Side-chain edits in a minibinder against a putative gamma-glutamylcyclotransferase

A tyrosine near the C-terminus of the target, a putative gamma-glutamylcyclotransferase from Gammaproteobacteria, offers its aromatic ring to the third helix of a 76-residue minibinder. The rest of the site spans target loops, strands and short helices. All structures and binding outcomes here are computed, and none has been measured.

Target sequence: MSAHLFTYGTLEVPEVFAAITGRQITGFAAKLPGYARYYLQGAAYPGIVTMPGASLQGTLYLDLDATTHKKIDHYEDTCYEKRQVTVRLDDGQELTALAYVIPEDKSHLLSSRRWDRQQFIEQHLENFLRYLR

Starting binder: SDAEKRAELELLRRMLVLFEKDKARQRAAGEGPEATRRRRMSNSPKGIIALAMGLRTQEEEDRELIASIEELERQL

Modelled complex:
Amino acid sequence: MSAHLFTYGTLEVPEVFAAITGRQITGFAAKLPGYARYYLQGAAYPGIVTMPGASLQGTLYLDLDATTHKKIDHYEDTCYEKRQVTVRLDDGQELTALAYVIPEDKSHLLSSRRWDRQQFIEQHLENFLRYLR
Amino acid sequence: SDAEKRAELELLRRMLVLFEKDKARQRAAGEGPEATRRRRMSNSPKGIIALAMGLRTQEEEDRELIASIEELERQL
């Protein structure tokens, strides 16, 4: 079964996505309302958790096949829950997608530091890719 | 907005409650910091990278959490 995937962290980086999936797929800018993004404690990568009134920018990948989803599931930390969410594209269109989220009862796995994509790219990406191979 | 700040403060307070429960678990089990990190992170490729990179200690995260709560309380 294919499904859309909303990403908000390392998988937004084309080099990471390609390394994990073996595919070079163009994603689309999208917003996810009702979630906030923080570092996972001890990690360079983020998690998201529900937060009324919040919104975050990410990347929507359309119609990823089951094989691609399995590769991404294998890559992701087990602390995430894969959840159906509604995202909004730049033109106002709303789509249903899957996203990896931190359940509310595991929110202590997050840092209180908001995750920043540019900081990740500048400070962590090269090492992250080296470990990822 | 004040509503967004209140939502974040509620989240951070919940994080603190859960974090304190986890620290109590660590003490009861005699668990050291490295074993705690491994318990929280999976053996997935992403989790293995996090362990290898070793970016922040639990003490640093605890201090930051408390400071973030205090800052939001001042703002509200």

Each trial edits the running best, initially the starting binder, and is compared with it.

Trial 1. L18E replaces a helix 1 leucine that packs against target Asp105 and His108. Predicted binding is weaker. The glutamate keeps both neighbours, but probably pays for placing a negative charge beside the aspartate.

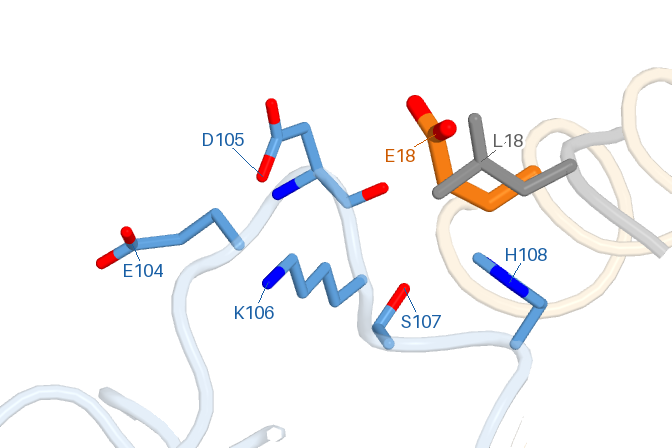
L18E near target Asp105 and His108, with the old side chain gray, the new one orange and target residues blue. Dashes in these pictures mark polar contacts in a single prediction; only those that persist from model to model count as bonds in the text.

Trial 2. R40K shortens a helix 2 arginine that hydrogen-bonds to target Gln41 and rests on Leu109. Predicted affinity is about the same, and arginine stays. Lysine keeps only the packing, suggesting that the hydrogen bond adds little.

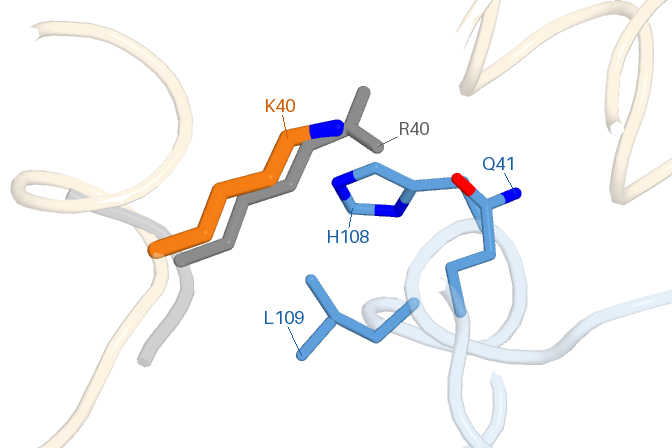
R40K with target Gln41 and Leu109.

Trial 3. M41Y exchanges a helix 2 methionine lying against target Gly42. The edit is expected to enhance affinity and joins the running best. The tyrosine hydrogen-bonds to the backbone of target Gln41, while binder Leu55 and Glu61 gain bonds to the backbone of Gly42. Better anchoring of this target loop is the likely benefit.

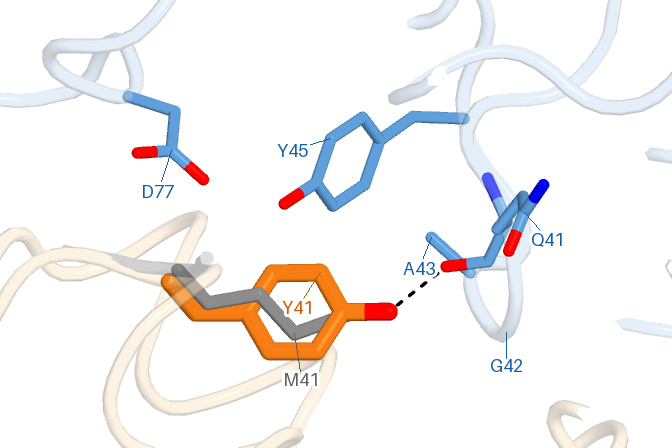
M41Y beside target Gln41, Gly42 and Ala43.

Trial 4. R37T/R40M/P45H alters Arg37, which has no stable partner, Arg40, now resting only on target Leu109, and the helix 3 proline against target His74 and Tyr75. Predicted binding is essentially unchanged, and the set is dropped. Thr37 grazes target Gln41, Met40 covers Cys79 and Leu109, and His45 trades His74 for Leu132. Individual gains and losses may cancel.

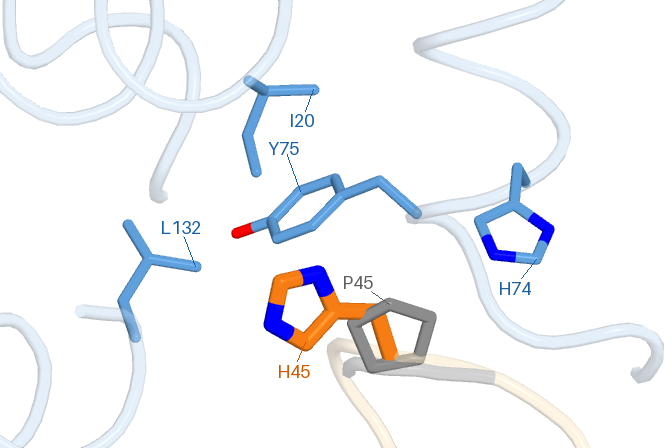
P45H among target His74, Tyr75 and Leu132.

Trial 5. S44Y/A52I/M53L changes a loop serine bonded to the backbone of target Glu76, plus two helix 3 residues: Ala52 on target Tyr131, and Met53 on Phe128 and Tyr131. Together they are predicted to impair binding. Tyr44 bonds to target Tyr45 and Asp77 instead, Ile52 stays on Tyr131, and Leu53 exchanges Phe128 for Asn127. Lost aromatic packing may contribute, but no edit is isolated.

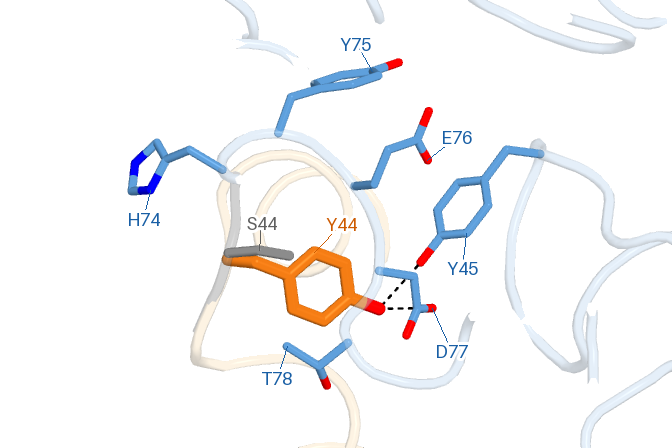
S44Y near target Tyr45, Glu76 and Asp77.

Trial 6. R40G removes the side chain resting on target Leu109. Predicted affinity is lower. Glycine only brushes target Asp77, Thr78 and Cys79, and binder Leu55 loses its backbone bond to Gly42. Uncovering Leu109 and loosening helix 2 with a flexible glycine are both plausible costs.

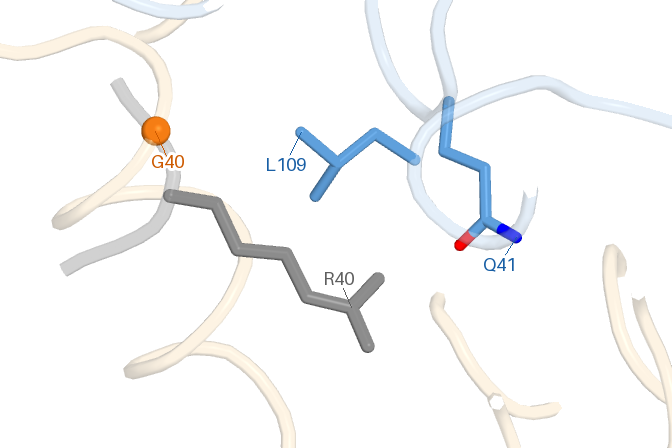
R40G with target Gln41 and Leu109.

Trial 7. D2L/F19Y/L55V edits two helix 1 residues, Asp2, which has no steady contact, and Phe19, which skims target Gln41 and His108. It also shortens loop residue Leu55, which packs on target Ala43, Ala44 and His124 and bonds to Gly42 through the backbone. Predicted binding is stronger, and all three edits are carried forward. Val55 keeps the same partners, while Leu2 and Tyr19 make little or no contact. Binder Glu4, Met15 and Met53 gain packing on target Ala54, His108 and Asn127, respectively, so the benefit may be indirect and cannot be assigned to one edit.

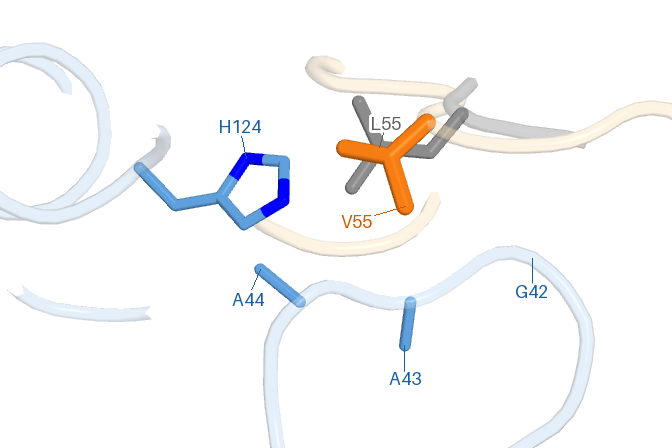
L55V against target Gly42, Ala43, Ala44 and His124.

Trial 8. R14Q replaces a helix 1 arginine in marginal contact with target Glu104 and Ser107. Predicted affinity holds level, so arginine remains. Glutamine gains a hydrogen bond to the Glu104 backbone, but at the interface rim this probably just replaces a bond to water.

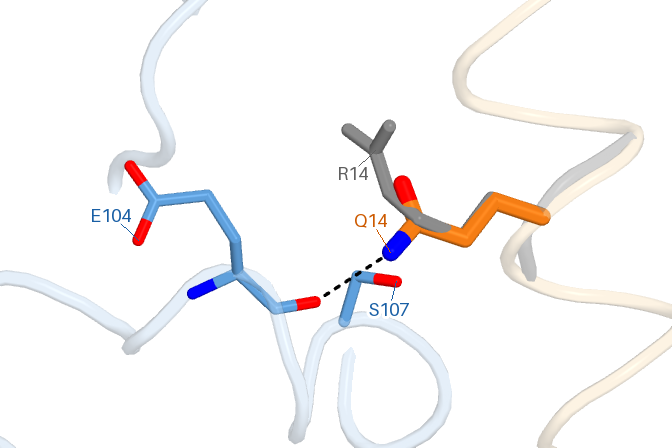
R14Q near target Glu104 and Ser107.

Trial 9. S42A strips the hydroxyl from a loop serine that hydrogen-bonds to target Asp77 and packs on Thr78. This is predicted to improve binding and becomes the running best. Alanine has no lasting contact, but binder Arg37 now engages target Gly42, Asn43 packs on Thr78, and Arg40 forms a salt bridge with Asp77. The loop seems to settle differently, letting neighbours more than replace the serine's contacts.

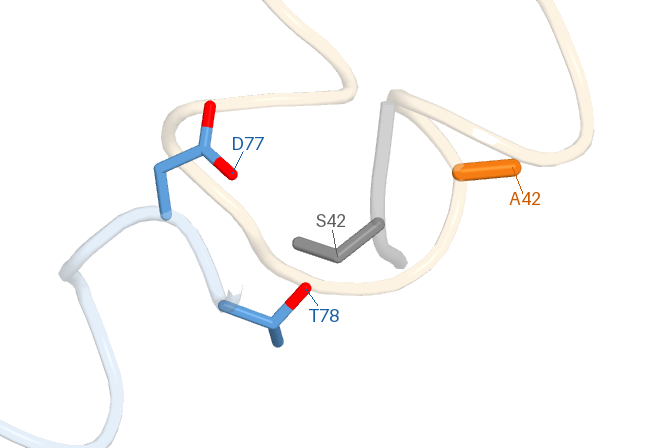
S42A beside target Asp77 and Thr78.

Trial 10. R40Q neutralizes the arginine that now pairs with target Asp77 and packs on Cys79 and Leu109. Predicted binding is comparable, and the edit is not kept. Glutamine retains only Leu109, so the salt bridge appears dispensable.

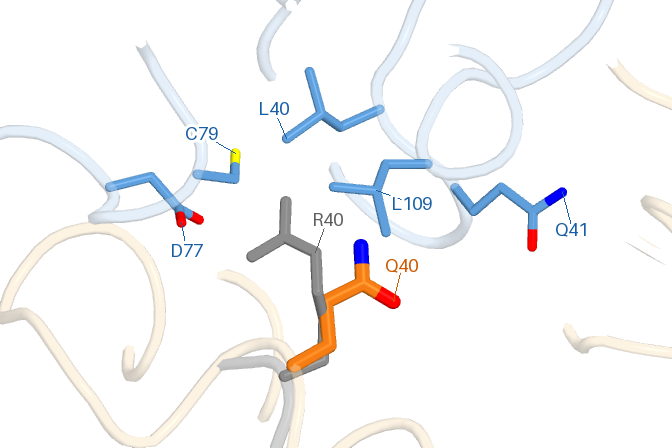
R40Q with target Asp77, Cys79 and Leu109.

Trial 11. L12H/P45V/I49Q changes helix 1 Leu12 on target Ser112, Pro45 on His74 and Tyr75, and helix 3 Ile49 on Phe128, Tyr131 and Leu132. Predicted affinity is far lower. His12 adds a hydrogen bond to target Tyr38, but Val45 loses His74 and Gln49 loses Leu132. A polar amide on this hydrophobic patch is a likely cost, though the edits are not separated.

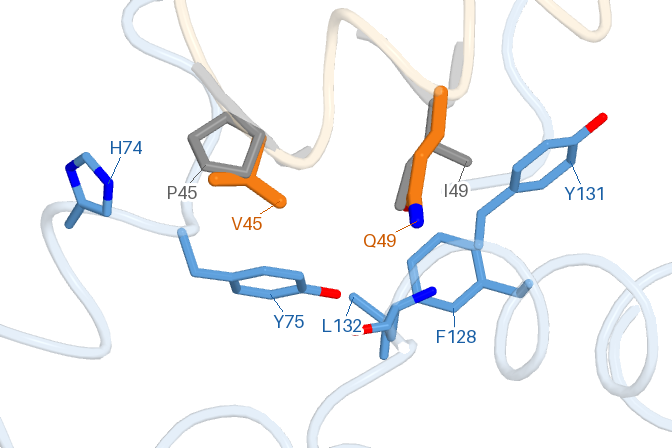
I49Q and P45V facing target His74, Tyr75, Phe128, Tyr131 and Leu132.

Trial 12. L11I/D22L/Y41E alters helix 1 Leu11 on target Tyr38, Val49 and Met51, helix 1 Asp22 on His108, and Tyr41, bonded to the Gln41 backbone. The combination is expected to reduce affinity sharply. Ile11 loses Tyr38, while Leu22 and Glu41 scarcely reach their former partners. Binder Arg37 also leaves target Gly42, so weakened anchoring of that loop may be responsible.

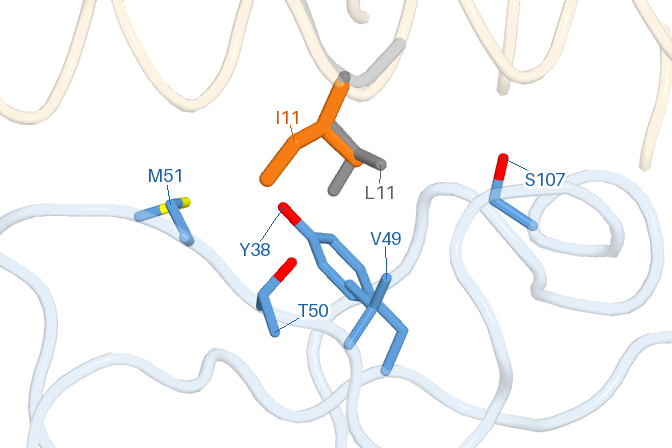
L11I against target Tyr38, Val49 and Met51.

Trial 13. R40Y substitutes an aromatic ring for the arginine contacting target Asp77, Cys79 and Leu109. Predicted binding is weaker. Tyrosine keeps only Leu109, as the tolerated glutamine does, so its own contacts do not explain the difference. The rigid ring may disturb the adjoining binder loop, where Asn43 loses target Thr78.

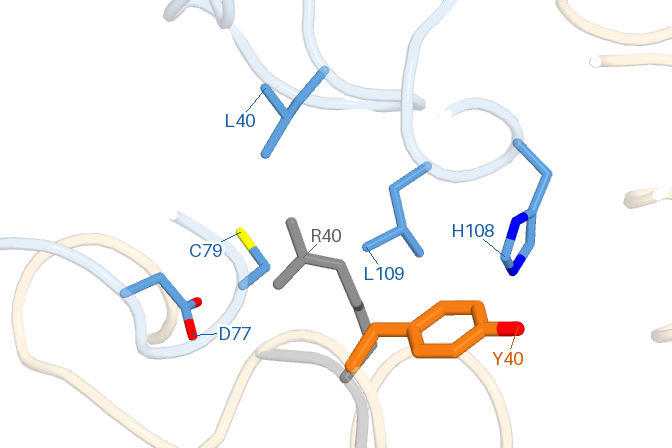
R40Y near target Asp77, Cys79 and Leu109.

Trial 14. E4L/E8R/G47A changes helix 1 Glu4, on target Ala54, and helix 3 Gly47, which grazes Tyr45 and Asp77. It also reverses the charge of helix 1 Glu8, which bonds to target Tyr38, packs on Met51 and forms a salt bridge with Arg114. The set is predicted to impair binding severely. Leu4 adds packing on Met51 and Ala47 remains marginal, while Arg8 loses both polar links and sits beside Arg114. Charge repulsion is the most plausible cause, although it is not tested alone.

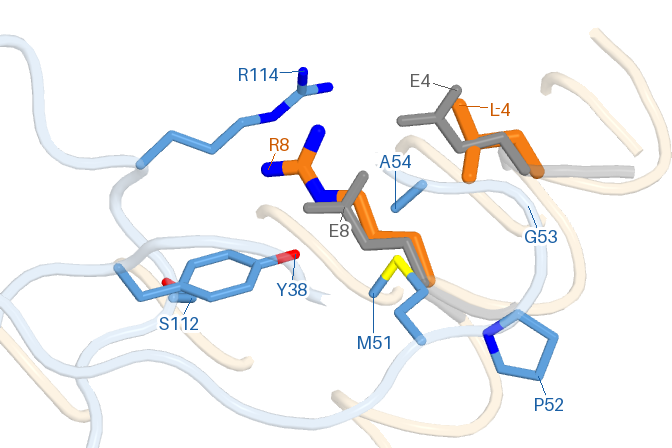
E8R and E4L with target Tyr38, Met51, Ala54 and Arg114.

Trial 15. A52D puts a charge in place of the small side chain on target Tyr131. Predicted affinity falls. Aspartate still touches the ring, but binder Met53 loses target Asn127, and Val55 loses Ala44 and His124. A carboxylate probably suits the aromatic surface poorly and shifts the end of helix 3.

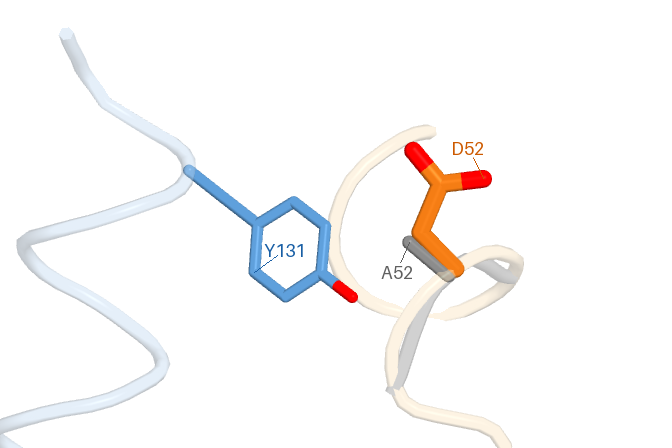
A52D against target Tyr131.

Trial 16. L11I alone replaces the leucine on target Tyr38, Val49 and Met51. Predicted binding barely moves, and leucine is retained. Isoleucine loses Tyr38 but keeps the other two, which seems sufficient. The large loss in trial 12 therefore probably involves D22L, Y41E or both.

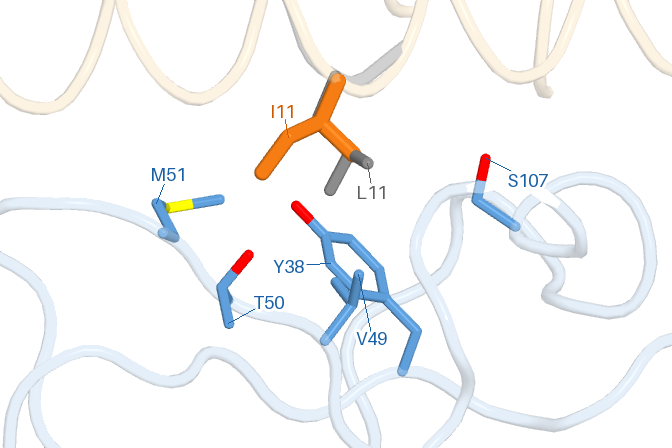
L11I with target Tyr38, Val49 and Met51.

Trial 17. L11Y enlarges the same leucine on target Tyr38, Val49 and Met51. It is expected to reduce affinity. Tyrosine keeps these partners and reaches target Ser107, but binder Met15 shifts from Ser107 and His108 to Ser111. The ring probably crowds a space better suited to leucine or isoleucine.

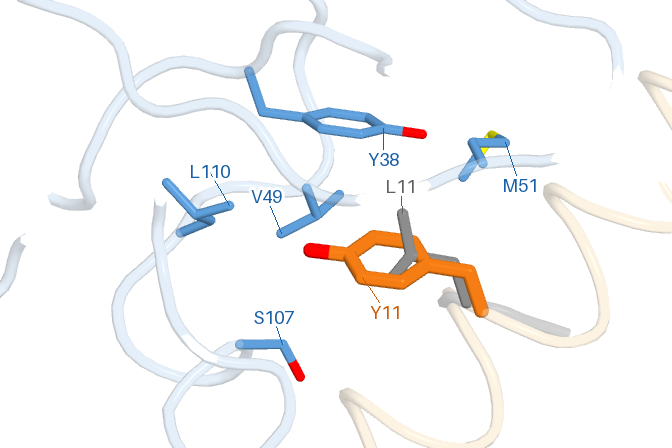
L11Y among target Tyr38, Val49, Met51 and Ser107.

The overall best is the design from trial 9, carrying D2L/F19Y/M41Y/S42A/L55V. Its interface is modelled with confidence, and its predicted binding is far stronger than that of the starting binder.

Final binder: SLAEKRAELELLRRMLVLYEKDKARQRAAGEGPEATRRRRYANSPKGIIALAMGVRTQEEEDRELIASIEELERQL

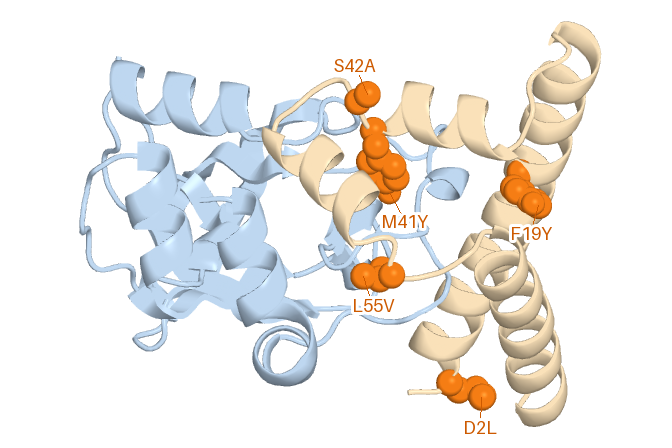
The final complex, with the target pale blue, the binder pale orange and side chains that differ from the start as orange spheres.

Along binder helix 1, the predictions favor leucine or isoleucine at position 11 against target Val49 and Met51, and leucine at 18 beside Asp105 and His108. Around helix 2, they favor a long, flexible side chain at 40 over target Leu109, charged or not, tyrosine at 41 for the Gln41 backbone, and alanine over serine at 42. Helix 3 appears to need nonpolar residues at 49, 52 and 53 for the patch around target Phe128 and Tyr131, and helix 1 an acid at 8 for Arg114. Support for positions 8, 49 and 53, as for valine at 55, comes only from combined edits. The predictions disfavor acids at binder positions 18 and 52, tyrosine at 11 and 40, glycine at 40 and, probably, a positive charge facing target Arg114.